Student: How does a binder grip a surface where greasy patches sit among acidic and basic side chains? My target is a bacterial DUF4304 domain-containing protein, and the design is a 63-residue minibinder.

Target: MSDNIDQIKRELESLGYKTGLFNSQYGEVITFPYMVETGSHQGRRFLLGISMQGSEPYPEYPPHWIHISPAIDDGKGGAVEKYCDDKYREWSALSRPPGDIWDQLPVKDMQAYLCEHLRRFWNGI

Starting binder: PPPMSEEEREEYRELMEEIDELEQEVEQRYVRAGNDEEARARLKEIYRLLFRLRHAIYKYFQQ

Predicted starting complex, target first:
Amino acid sequence: MSDNIDQIKRELESLGYKTGLFNSQYGEVITFPYMVETGSHQGRRFLLGISMQGSEPYPEYPPHWIHISPAIDDGKGGAVEKYCDDKYREWSALSRPPGDIWDQLPVKDMQAYLCEHLRRFWNGI
Amino acid sequence: PPPMSEEEREEYRELMEEIDELEQEVEQRYVRAGNDEEARARLKEIYRLLFRLRHAIYKYFQQ
């Protein structure tokens, strides 16, 4: 487990999430149960995953990929990469880093990622 | 657990909108503080408190 992944895992666990981990074509994926806060899926519960792009250091760079199980379609006609893991879970993988917002946050941590980025991500689906 | 009811979703949205307004005020003050490190540190503490509140509400509705 890389130092980046270990730090993200510790932050999620400090927020009360039970985390998991698996290897994928997108690198190491940290998973946690998640209740959707916004958008058309508000109130649904998924297993979410996040992974870094390449060897980018956290928290200088935010997580890059959002993984969603069970798999979803984003409704925008863009490519949503779907795959199965070795436990037969179906995932959608989306390249959805926070972009410019990350550098504007007073604090760069997973609490801010969940509260700012994931809420906005789900509001657009 | 089952998905949130329509009433629960509406209540959650209203609570989160109120917190969103407070966060925006803190963010604006943080930008205006510029290089004032003491003010920025205090605003970070307030920002973290708002996140803790948001997370507590989230956990309540997650059940």

Tutor: It must cover the nonpolar patches while accommodating the charges. All the structures and effects here are a model's predictions, plausible but unverified. Each mutant is compared with the reference, the best binder so far.

Student: Binder Arg9 touches target Gln42, and Phe51 lies against target Gln111, Ala112, Cys115 and Glu116. Would R9K with F51L disrupt binding?

Tutor: No, predicted binding improves, making this the reference. Lys9 adds hydrogen bonds to Gln42, while Leu51 keeps every neighbour except Glu116. Either substitution could be responsible.

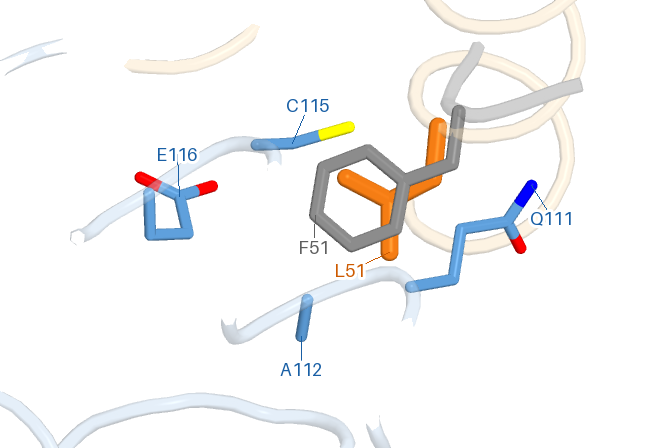
F51L beside target Gln111, Ala112, Cys115 and Glu116, with the old side chain gray, the new orange and the target blue. Throughout, dashed lines are the polar contacts of just the one model drawn; the text goes by what most predictions agree on, which may be fewer bonds.

Student: Binder Pro1 rests on target Arg45, and Lys59 grazes target Leu15. Can P1L with K59L out-bind the reference?

Tutor: No, it is predicted to fall far short. Both leucines keep those contacts, leaving the drop unexplained.

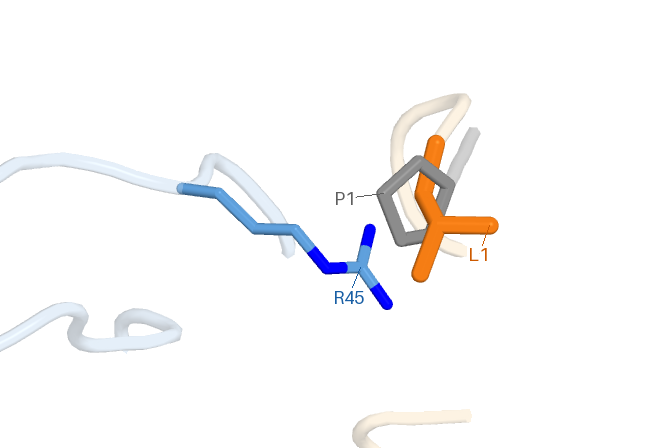
P1L beside target Arg45.

Student: Binder Lys9 hydrogen-bonds to target Gln42, and Glu23 sits near target Glu116. True or false: K9L with E23D would outperform the reference.

Tutor: False, it is expected to do far worse, with no reliable binding pose. Leucine lacks lysine's hydrogen-bonding tip and aspartate keeps the like charge, but their effects cannot be separated.

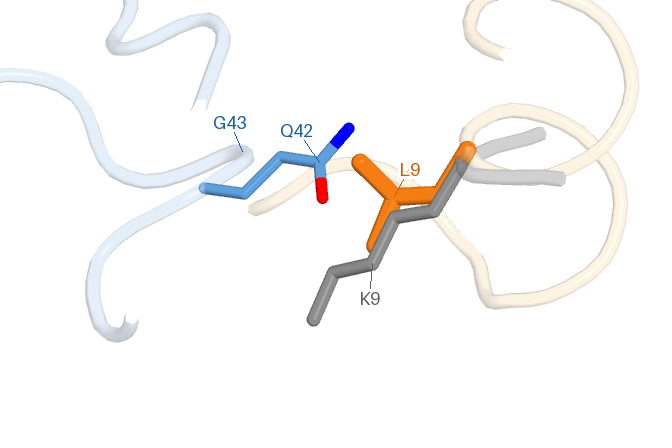
K9L near target Gln42 and Gly43.

Student: Binder Phe61 brushes target Met35 and Arg45. Gln62 touches Met35, and its backbone hydrogen-bonds to Arg45. Are F61Y and Q62I together likely to make the binder stickier?

Tutor: No, likely far less sticky, and the model cannot place it confidently. Branched isoleucine might suit this helix end poorly, though the tyrosine could also be responsible.

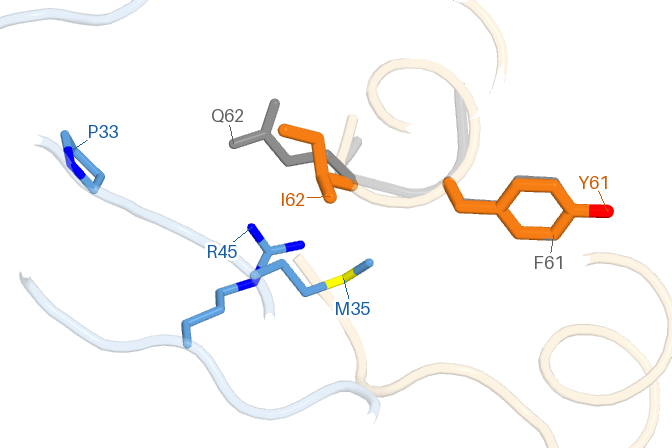
F61Y and Q62I near target Pro33, Met35 and Arg45.

Student: Binder Glu23 still faces the negative charge of target Glu116. Does E23R outperform the reference?

Tutor: Yes, by a large predicted margin, and it becomes the reference. Arg23 forms a salt bridge with Glu116 and lies against target Cys115. Turning repulsion into attraction probably outweighs the nearby positive charge of target Arg119. Binder Arg54 also gains a salt bridge to target Glu37.

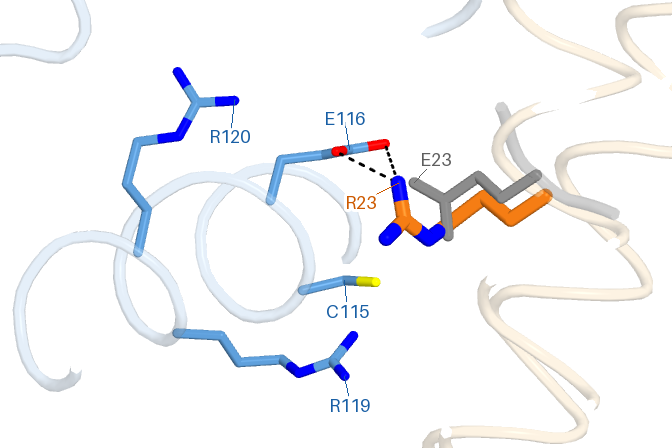
E23R among target Cys115, Glu116, Arg119 and Arg120.

Student: Binder Lys9 bonds to target Gln42's backbone, and Leu51 covers target Gln111, Ala112 and Cys115. Would K9L with L51T disrupt binding?

Tutor: Yes, severely in the prediction, with no credible pose. Smaller, polar threonine may cover that patch poorly, but K9L clouds the attribution.

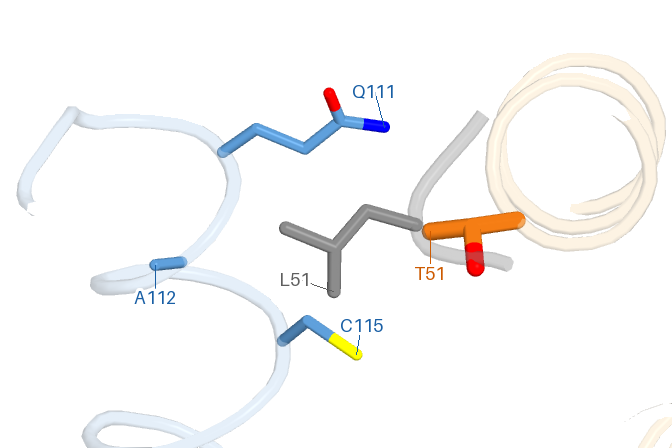
L51T near target Gln111, Ala112 and Cys115.

Student: Binder Met4 nestles against target Met35 and Gly43, with a backbone hydrogen bond to Gly43. Can M4P out-bind the reference?

Tutor: No, it falls far short in the model. Pro4 makes no lasting contact, and binder Pro1 and Pro2 release target Arg45. Proline lacks both a backbone NH and methionine's reach, which probably unmoors the N-terminal loop.

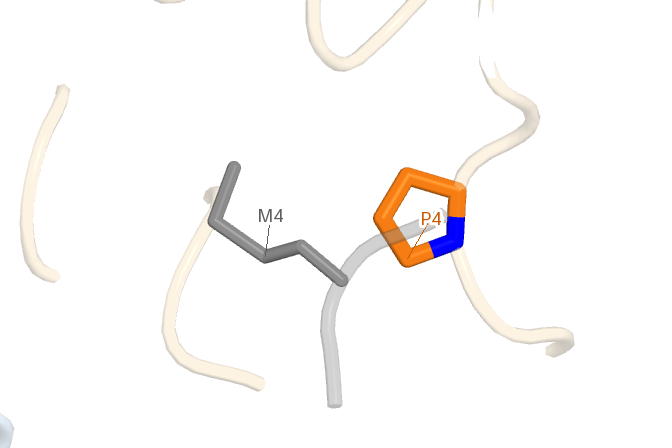
M4P, with the earlier binder overlaid on the mutant's pose.

Student: Binder Tyr47 lies on target Pro106 and Val107 and hydrogen-bonds to Glu116, while Lys9 holds target Gln42. True or false: K9L with Y47L would outperform the reference.

Tutor: False, predicted binding is far poorer and the pose uncertain. Leucine offers neither tyrosine's flat ring nor its hydroxyl, although K9L is again a suspect.

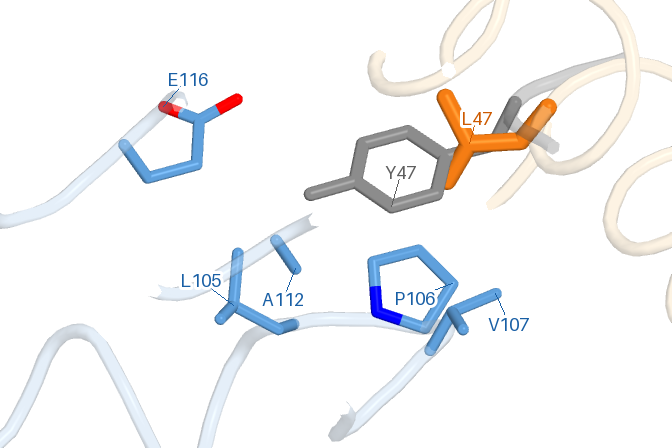
Y47L near target Leu105, Pro106, Val107, Ala112 and Glu116.

Student: Binder Pro2's backbone bonds to target Arg45. Arg54 pairs with target Glu37 and touches Cys115, close to Arg119. Is P2Q with R54W likely to be stickier?

Tutor: No, likely far less sticky. Trp54 contacts Cys115 and Arg119 but loses the salt bridge, while Gln2 and its loop lose their hold. Either loss could matter.

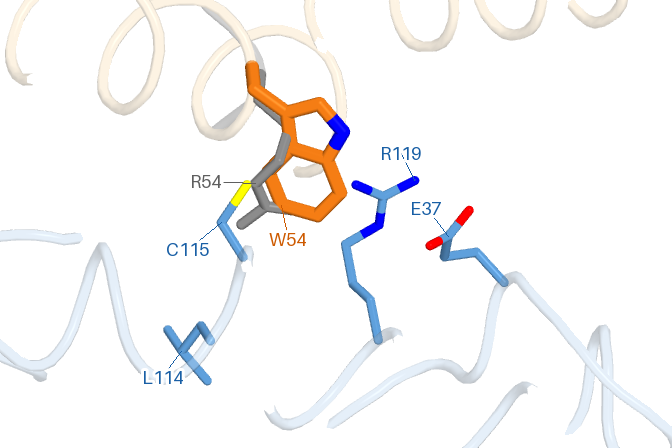
R54W among target Glu37, Leu114, Cys115 and Arg119.

Student: Binder Tyr30 leans on target Pro106. Does Y30F outperform the reference?

Tutor: No, they are predicted to perform alike, so the reference stays. Phe30 keeps the contact, suggesting the hydroxyl is dispensable.

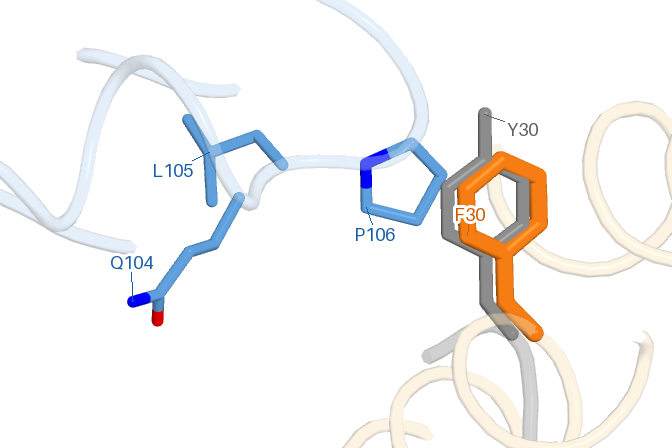
Y30F beside target Gln104, Leu105 and Pro106.

Student: Would R54H alone disrupt binding, given binder Arg54's salt bridge to target Glu37?

Tutor: Yes, modelled binding weakens. His54 hydrogen-bonds to Glu37 and touches target Cys115 and Arg119, but several N-terminal loop contacts vanish. In this setting, a mostly neutral ring may not fully replace the charge pair.

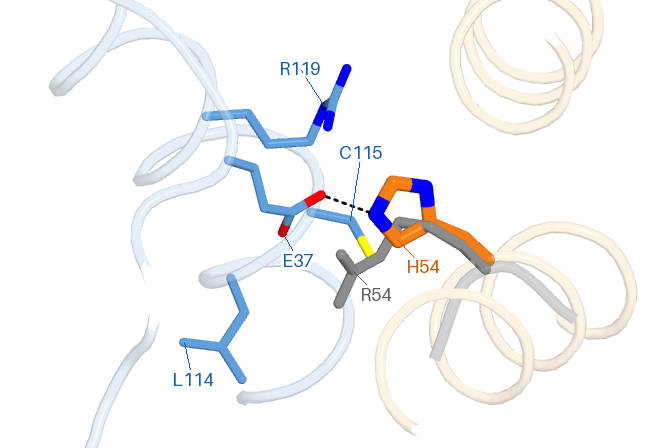
R54H among target Glu37, Leu114, Cys115 and Arg119.

Student: Binder Met4 touches target Met35 and Gly43, and Leu51 spans target Gln111, Ala112 and Cys115. Can M4L with L51A out-bind the reference?

Tutor: No, it is computed to fall far short. Leu4 finds no stable contact, the loop leaves target Arg45, and Ala51 reaches only Gln111. Lost packing at either site could explain it.

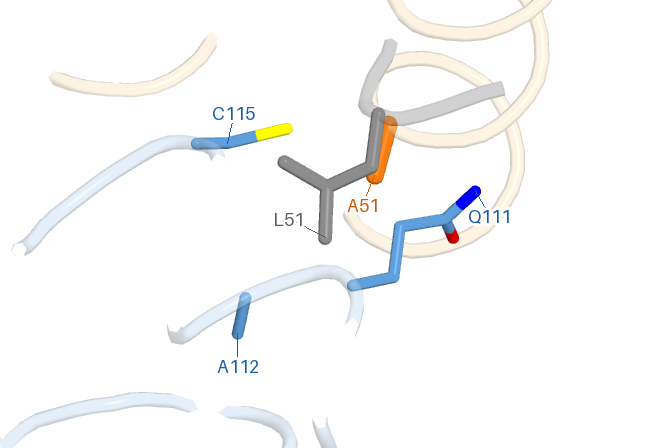
L51A near target Gln111, Ala112 and Cys115.

Student: Binder Tyr12 and Arg54 engage target Glu37, Arg13 bonds to target Gln42, and Gln62 contacts target Pro33, Met35 and Arg45. True or false: combining Y12F, R13N, R54H and Q62A would outperform the reference.

Tutor: True, it is predicted to bind better and becomes the reference. Phe12 touches Glu37 without a hydrogen bond, His54 makes one, and Asn13 still bonds to Gln42. Ala62 keeps Met35 and Arg45, and binder Pro1 gains a backbone bond to Arg45. Since R54H alone fared worse, context seems to matter, and no single substitution earns the credit.

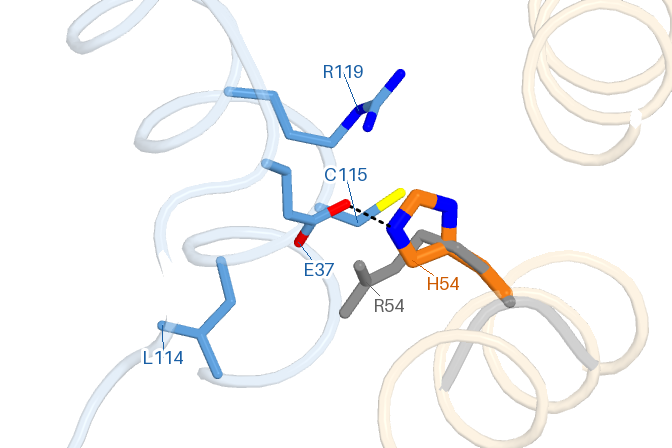
R54H with target Glu37, Leu114, Cys115 and Arg119.

Student: Binder Tyr30 touches target Pro106, and Lys44 touches target Val107. Is Y30W with K44F likely to be stickier?

Tutor: No, likely less sticky. Trp30 additionally reaches target Leu105, and Phe44 reaches Pro106, while binder Met4 loses target Gln42. The contacts give no clear reason, though two bulky rings might crowd this loop.

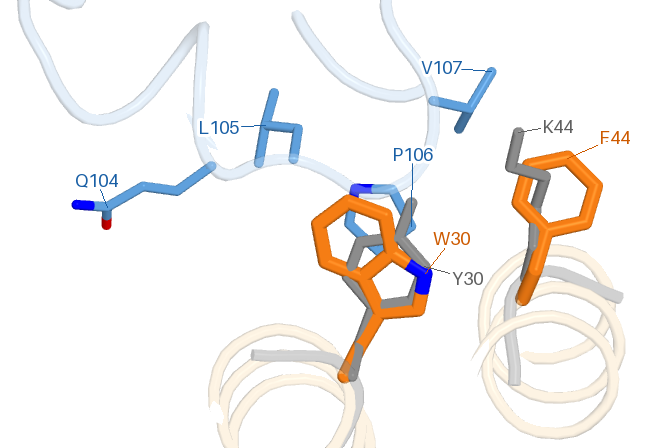
Y30W and K44F around target Gln104, Leu105, Pro106 and Val107.

Student: Binder Arg52 only skims target Gln111. Does R52M outperform the reference?

Tutor: No, the prediction is a tie, and the reference stands. Met52 is equally peripheral, so the charge probably contributes little.

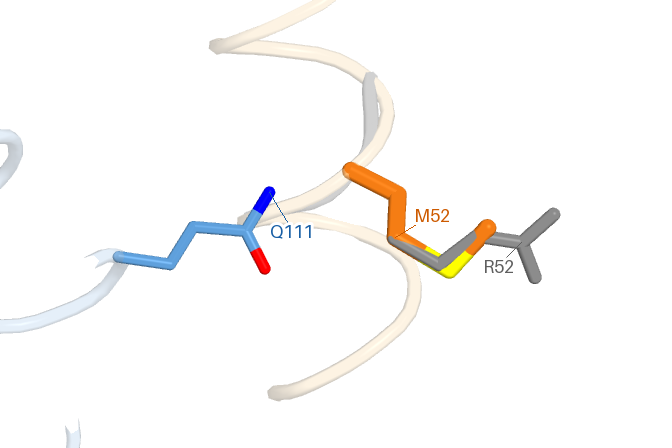
R52M near target Gln111.

Student: Binder Phe12 rests against target Glu37. Would F12Y disrupt binding?

Tutor: No, predicted binding looks undisturbed, and Phe12 stays. Tyr12 restores the hydrogen bond to Glu37, perhaps only replacing one that water would supply.

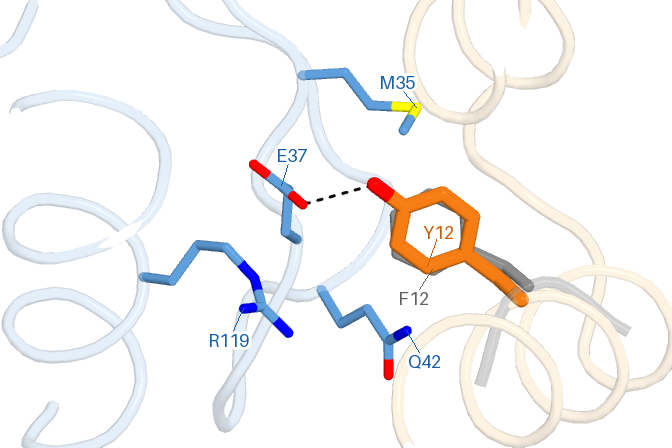
F12Y among target Met35, Glu37, Gln42 and Arg119.

Student: Which design comes out best?

Tutor: The one carrying R9K, Y12F, R13N, E23R, F51L, R54H and Q62A. It has a confidently modelled interface and far better predicted binding than the start.

Final binder: PPPMSEEEKEEFNELMEEIDELRQEVEQRYVRAGNDEEARARLKEIYRLLLRLHHAIYKYFAQ

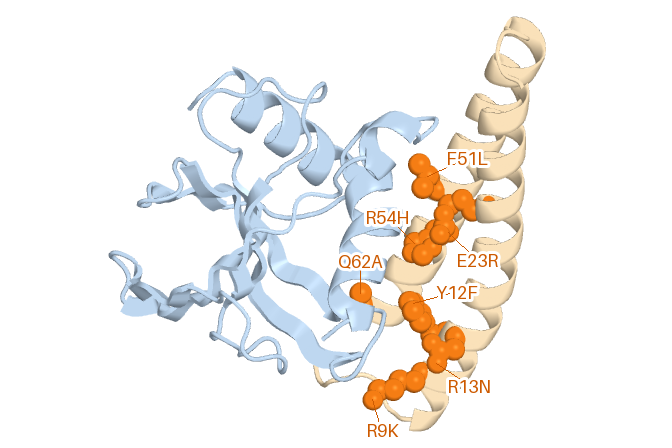
The final complex, with the target pale blue, the binder pale orange and side chains differing from the start as orange spheres.

Student: So what does this target want?

Tutor: Most clearly, the predictions favor arginine at binder position 23, opposite target Glu116, and methionine at 4, holding the loop against target Met35 and Gly43. With less certainty, they favor lysine at 9 for target Gln42, leucine at 51 over target Ala112 and Cys115, tyrosine at 47 on target Pro106 and Val107, and a hydrogen-bond donor at 54 for target Glu37. Phenylalanine or tyrosine serves at 12 and 30.

Binder Asp20, His55 and Tyr58 also carry the interface, meeting target Arg119, Leu15 and Met35 respectively, but go untested.

The predictions argue against an acid at 23 and proline at 4. Leucine at 9, small residues at 51 and extra bulk at 30 and 44 also look risky, though each appears only alongside another substitution.